The starting design was a 67-residue minibinder with two helices, modelled against a PAP2 family phosphatase from Actinomycetota.

Target sequence: MRPRTRHTDDNLPTWVDRFDDLVDRGWGRALRGRPVADRVFYLASELGDFSLIWHLMGTAQGLRSDADAKATTRLAAVLLGESLLVNQGIKRLVKRPRPRPTEPRPHELRKPLTSSFPSGHSSSAFTAAGVLSARDPAWSPLFYGVAVLVATSRVHVQVHHASDVIVGAALGAVFARVAIRQWPLPPRP

Starting binder: QLFSPHQKLFLLILASQLRKFAKAHLKADDDADAADDDDEEEYERRRRAREGIDRAGTRIVTVVKRN

Here is the predicted structure of the unmutated complex.
Amino acid sequence: MRPRTRHTDDNLPTWVDRFDDLVDRGWGRALRGRPVADRVFYLASELGDFSLIWHLMGTAQGLRSDADAKATTRLAAVLLGESLLVNQGIKRLVKRPRPRPTEPRPHELRKPLTSSFPSGHSSSAFTAAGVLSARDPAWSPLFYGVAVLVATSRVHVQVHHASDVIVGAALGAVFARVAIRQWPLPPRP
Amino acid sequence: QLFSPHQKLFLLILASQLRKFAKAHLKADDDADAADDDDEEEYERRRRAREGIDRAGTRIVTVVKRN
Repeated sequence: MRPRTRHTDDNLPTWVDRFDDLVDRGWGRALRGRPVADRVFYLASELGDFSLIWHLMGTAQGLRSDADAKATTRLAAVLLGESLLVNQGIKRLVKRPRPRPTEPRPHELRKPLTSSFPSGHSSSAFTAAGVLSARDPAWSPLFYGVAVLVATSRVHVQVHHASDVIVGAALGAVFARVAIRQWPLPPRP
Repeated sequence: QLFSPHQKLFLLILASQLRKFAKAHLKADDDADAADDDDEEEYERRRRAREGIDRAGTRIVTVVKRN
């Protein structure tokens, strides 16, 4: 077997490409083509567009009280800032081709034109989960559960490599912690 | 009658994201693209560039017909 793979389409090490291919093949064997899985992950991917699901969750929270409204304002501002950092910053510095789908897609999906690295859905999801958890820690399992669903949906629909999603999640988690420290609010009683 | 200042702010931001979502999922152009703001901006730049070329040459022909 050759020591070098055919994955030379980015500025990342070849072991990253091998990892991504392994995850993509495993994911495809386990989940792609199953009708329920396809519907769930395509819906999750779509609701992650423009952080829509996170703005909706935050809005529902913020309509309860003025204290919740402040937390939702923080979430909305932090999500806009995160999007700027990732989409106007990091994606412009690292150009990575997106995966090609292995089969015709079972559901309609937006075709991305920008760099694959890192995943904006993943970074916004983990930013949102961290910030929502800071206000409402009792619901952290829900926030992070939905964040994992949205982030992994990008691997399912073959618009990001697994490494794009993993790095995006890490960046999002870090951004959330920085934002909470710079803009502290009390957790819900 | 009024939402608080914070509530007005995040509702305006939600409305902006909803408009972006709706625009991105309209079937006005076959080139409609990914969810990220950068993807939307790049799509709009490419669309405007195509329309500019068409206006300089044969915009009406491009808009109303196929080959």

All structures and binding changes here came from a computational model that assessed predicted interfaces; none was measured.

The binder's first helix made most of the contacts. Its Phe10 and Leu14 lay against a helical stretch of the target around Thr59, while Gln17, Lys20, Phe21 and Ala24 gathered around target Phe50, in a loop. An acidic binder loop reached target Lys91, Arg92 and Thr114.

## Variant 1: Leu14 and Ala34

The binder took valine in place of Leu14, which had rested against target His55, Leu56 and Thr59, and tyrosine in place of Ala34, which had grazed target Phe50. The calculation disfavored the pair, leaving the starting design as the current lead. No reliable pose emerged. Valine is shorter and less suited to helices than leucine, but either change could have been responsible.

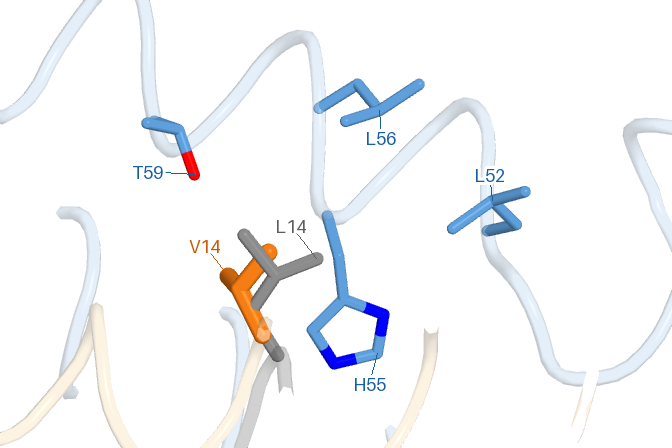
Valine (orange) in place of binder Leu14 (gray), with target Leu52, His55, Leu56 and Thr59 in blue. Here and below, any dashes link polar atoms that lie close in one sampled model; some don't hold up in repeat predictions, and the text doesn't count them.

## Variant 2: Gln17 and Asp33

Lysine went in place of Gln17, and alanine in place of Asp33. The glutamine had touched target His55 and Phe50, hydrogen bonding to the latter's backbone; the aspartate had brushed target Arg110 and Lys111. Predicted binding hardly moved. Lys17 kept both neighbors without the hydrogen bond, suggesting that the bond was dispensable.

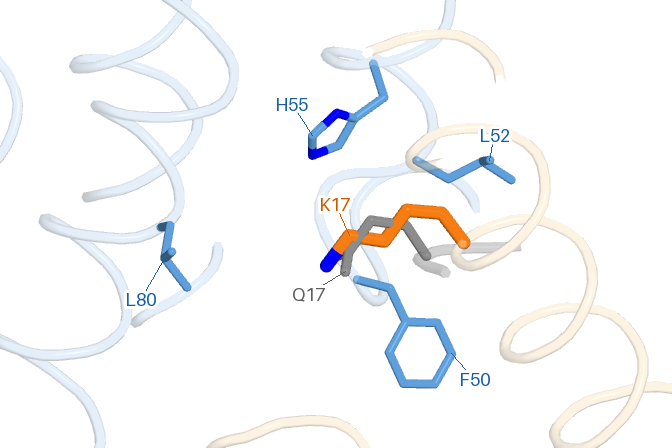
Lysine in place of binder Gln17, beside target Phe50, Leu52, His55 and Leu80.

## Variant 3: Phe21 and Asp39

This variant had asparagine in place of Phe21, which had lain against target Glu46, Asp49, Phe50 and Leu52, and lysine in place of Asp39, a hydrogen-bond partner of target Thr114. It was neither favored nor disfavored. In a shifted pose, Lys39 made no lasting contact, while Asn21 hydrogen bonded to the backbone of target Glu46 and Asp49, perhaps offsetting the lost ring.

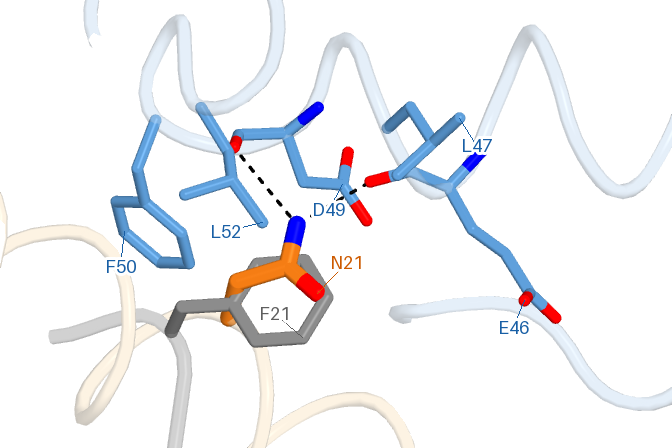
Asparagine in place of binder Phe21, among target Glu46, Asp49, Phe50 and Leu52.

## Variant 4: His6 and Ala24

Tyrosine in place of His6 accompanied glutamate in place of Ala24. The histidine had met target Ala69, Lys70 and Thr73, and the alanine target Phe50. Computed binding stayed level. The pose moved, and Glu24 formed a salt bridge with target Arg110, while Tyr6 lacked the histidine's side-chain hydrogen bond to target Thr73. Gain and loss may have cancelled.

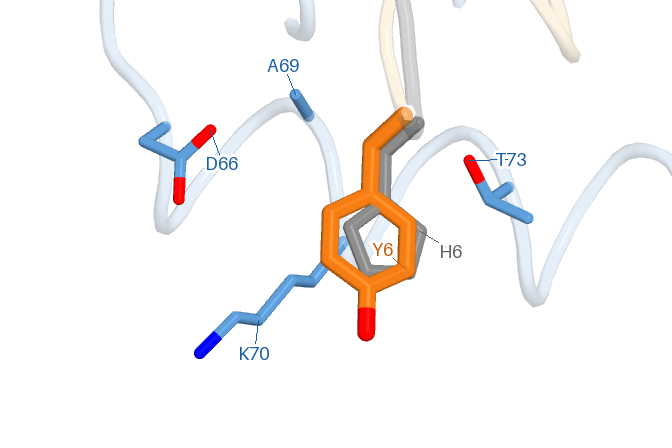
Tyrosine in place of binder His6, near target Asp66, Ala69, Lys70 and Thr73.

## Variant 5: Leu18 and Asp33

Methionine was put in place of Leu18, which had leaned on target Leu52, and alanine in place of Asp33, at the edge of target Arg110 and Lys111. This variant was predicted to bind much more tightly and became the current lead, carrying both changes forward.

The binder settled differently, and Arg50 on its second helix gained a salt bridge with target Glu46. Met18 only skimmed target Leu52 and Ala33 had no stable partner, so local contacts did not explain the gain. Ala33 had also appeared in variant 2, but neither change was tested alone.

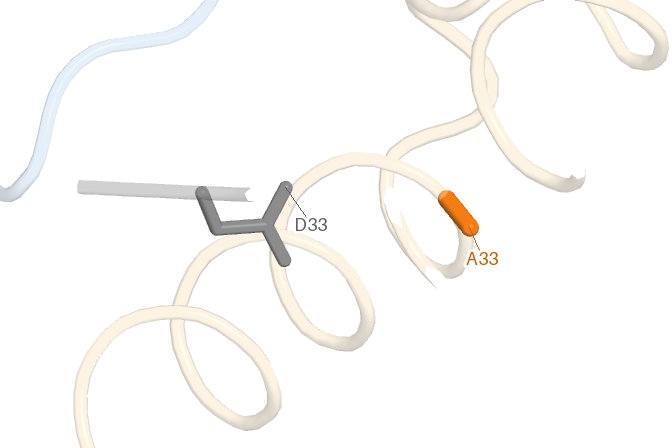
Alanine in place of binder Asp33, with the old binder overlaid on the new pose and no target residue close enough to draw.

## Variant 6: Arg50

The single change was phenylalanine in place of binder Arg50, the salt-bridge partner of target Glu46. The calculation favored it, and it joined Met18 and Ala33 in the current lead. The new ring had no consistent target contact, but binder Met18, Phe21 and Arg46 gained packing against target Leu52, Leu47 and His107, respectively. The benefit was probably indirect, through better seating of the helices.

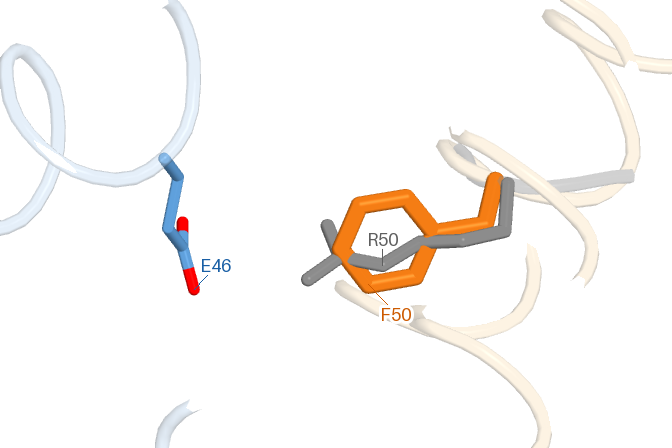
Phenylalanine in place of binder Arg50, with target Glu46.

## Variant 7: Ala28 and Val63

Valine in place of Ala28 came with isoleucine in place of Val63. The alanine had lightly touched target Leu109 and Arg110; Val63 had no regular target partner. Predicted binding was about that of the current lead. Val28 nestled against target Glu108, Leu109 and Arg110, and binder Phe10 exchanged target Gly62, Leu63 and Ala69 for His55, Gly58 and Ala76, apparently without net benefit.

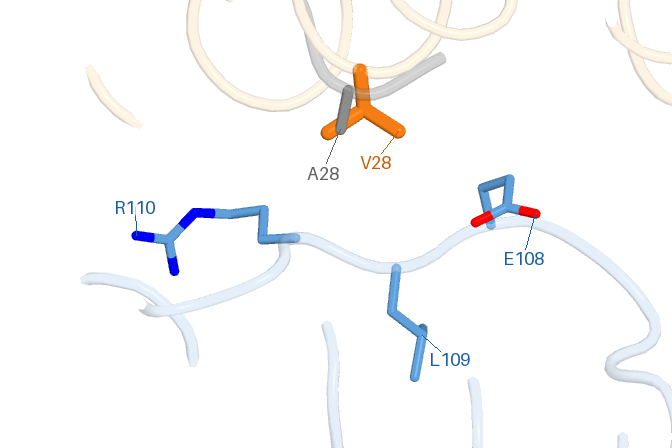
Valine in place of binder Ala28, beside target Glu108, Leu109 and Arg110.

## Variant 8: Ala28

Valine in place of Ala28, at the fringe of target Leu109 and Arg110, was next tried alone. The variant was predicted to bind much more weakly. The pose shifted, Val28 had no steady hold on the target, and binder Phe10 swapped neighbors as before. Ile63 therefore seemed to have compensated for the valine in variant 7, although its lack of target contacts left the mechanism unclear.

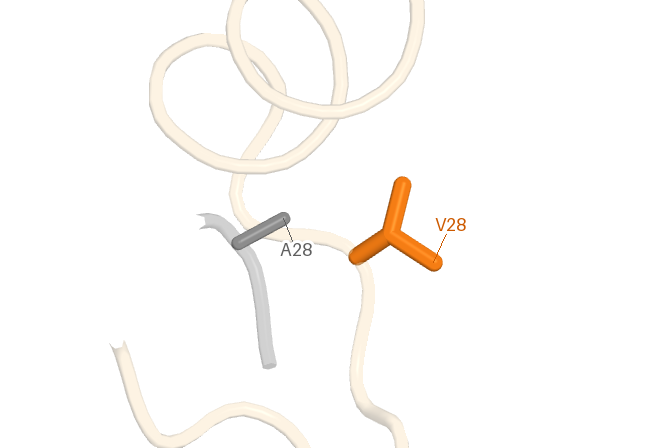
Valine in place of binder Ala28, with the old binder overlaid on the new pose and no target residue near enough to show.

## Variant 9: Asp29

Asparagine stood in place of Asp29, which had just reached target Glu108. The calculation was indifferent. Asn29 made no persistent contact, suggesting that any repulsion between the two acids had mattered little.

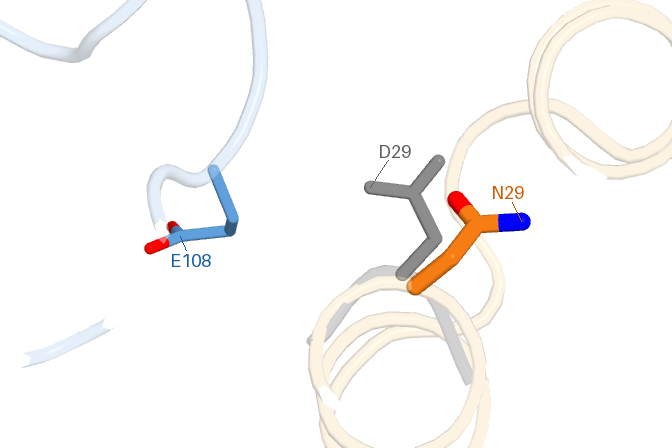
Asparagine in place of binder Asp29, near target Glu108.

## Variant 10: Phe10 and Gln17

Isoleucine went in place of Phe10, which had covered target Thr59, Gly62, Leu63, Ala69 and Thr72, and lysine in place of Gln17, next to target Phe50 and His55. Modelled affinity was essentially unchanged. Ile10 retained most of the ring's neighbors, and binder His6 moved its hydrogen bond from target Thr73 to Asp66. A smaller hydrophobic side chain appeared adequate in this pairing.

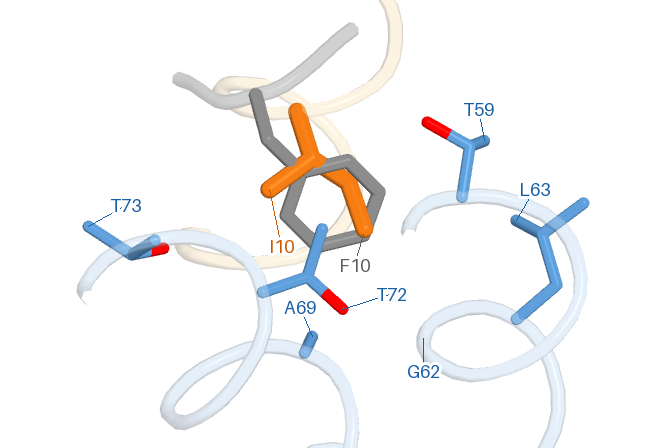
Isoleucine in place of binder Phe10, among target Thr59, Gly62, Leu63, Ala69, Thr72 and Thr73.

## Variant 11: Asp36

The binder's loop received glycine in place of Asp36, which had no firm target contact in the current lead. Predicted binding remained about the same. Gly36 also stayed free of the target, consistent with a tolerant position, though binder Phe10 changed neighbors as in variant 7.

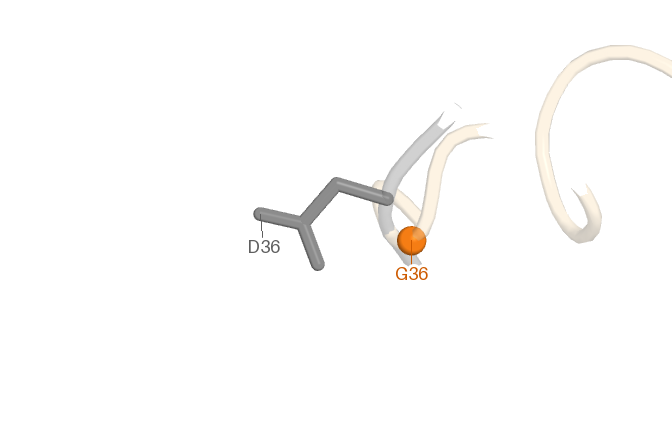
Glycine in place of binder Asp36, with no target residue within drawing range.

## Variant 12: Leu9 and Gln17

Serine in place of Leu9, which had grazed target Thr73, was paired with valine in place of Gln17, the partner of target Phe50 and His55. The calculation showed no clear preference. Ser9 lost the light contact, and Val17 lay against target Phe50, Leu52 and His55, while binder Met18 stopped packing against that leucine. Nonpolar contact may have substituted for the glutamine's hydrogen bond.

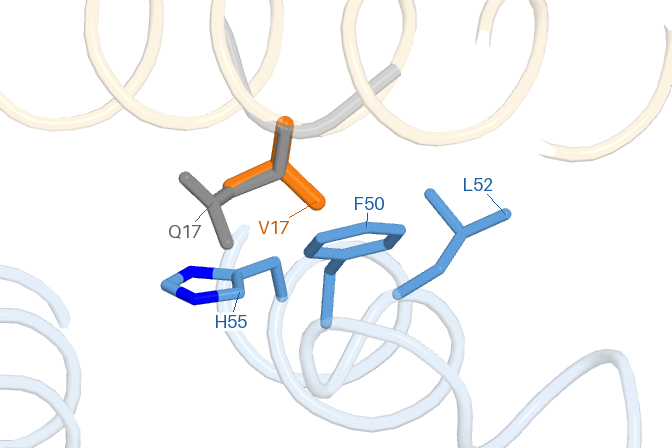
Valine in place of binder Gln17, beside target Phe50, Leu52 and His55.

## Variant 13: Lys20

Tyrosine was tried in place of Lys20, which had run alongside target Phe50. It was strongly disfavored by the calculation. Tyr20 still touched the same residue, so the contacts offered no explanation. The rigid ring may have fitted less well than a flexible chain, or the positive charge may have mattered.

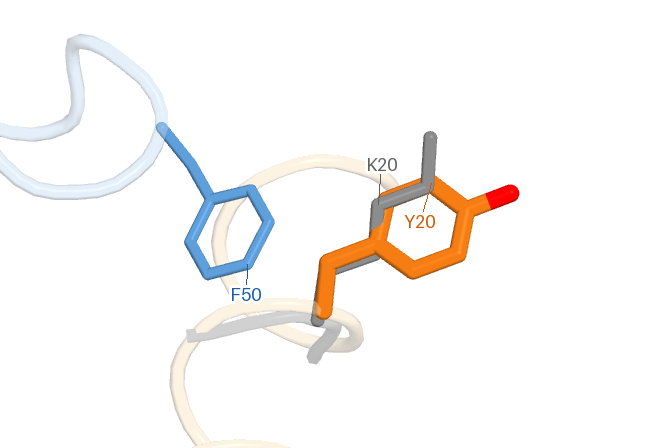
Tyrosine in place of binder Lys20, against target Phe50.

## Variant 14: Ala24 and Ala32

This variant put glycine in place of Ala24 and serine in place of Ala32, which had touched target Phe50 and Glu108, respectively. It was predicted to bind far more weakly and could not be placed reliably on the target. Both replacements support a helix less well than alanine, so the first helix may have loosened, but their effects were not separated.

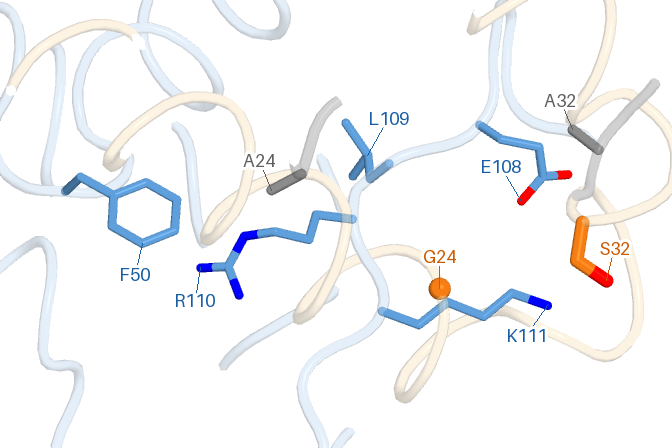
Glycine in place of binder Ala24 and serine in place of Ala32, overlaid on the earlier pose with target Phe50 and Glu108 through Lys111.

## Variant 15: Phe21

Lysine went in place of Phe21, whose ring had spanned target Glu46, Leu47, Asp49, Phe50 and Leu52. Weaker binding was predicted. Lys21 formed salt bridges with both acids but lost both leucines, and binder His25 lost its contacts with those acids. The new charge pairs probably did not repay these losses. The asparagine tolerated in variant 3, on a different background, had kept contact with target Leu52.

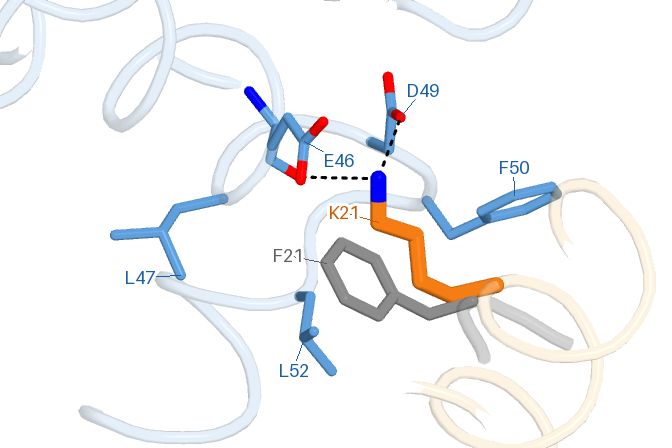
Lysine in place of binder Phe21, among target Glu46, Leu47, Asp49, Phe50 and Leu52.

## The final design and the target's preferences

The best design was variant 6, with methionine in place of Leu18, alanine in place of Asp33 and phenylalanine in place of Arg50. It was predicted to bind much more tightly than the start, with a confidently modelled interface.

Final binder: QLFSPHQKLFLLILASQMRKFAKAHLKADDDAAAADDDDEEEYERRRRAFEGIDRAGTRIVTVVKRN

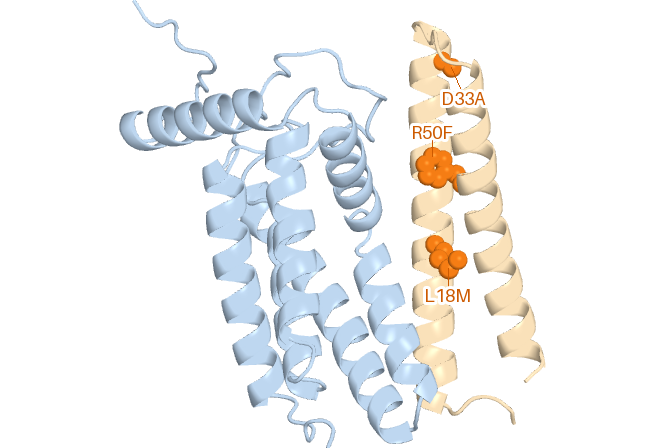
The final complex, with the target pale blue, the binder pale orange and side chains that differ from the start as orange spheres.

The predictions favored a binder helix presenting hydrophobic side chains at positions 10, 13, 14 and 18 to the target's helical surface, with His6, Gln7 and His25 supplying hydrogen bonds on either side. Around target Phe50, they favored keeping binder Lys20, Phe21 and a helix-friendly residue at 24, while position 17 accepted glutamine, lysine or valine. Met18 with Ala33, and then phenylalanine at binder position 50, seemed to help through the overall pose.

The calculation disfavored tyrosine at binder position 20, lysine at 21 despite its salt bridges, and valine at 28 without Ile63. It also argued against Val14 with Tyr34 and Gly24 with Ser32, pairs that put poorer helix formers into the helix carrying the interface.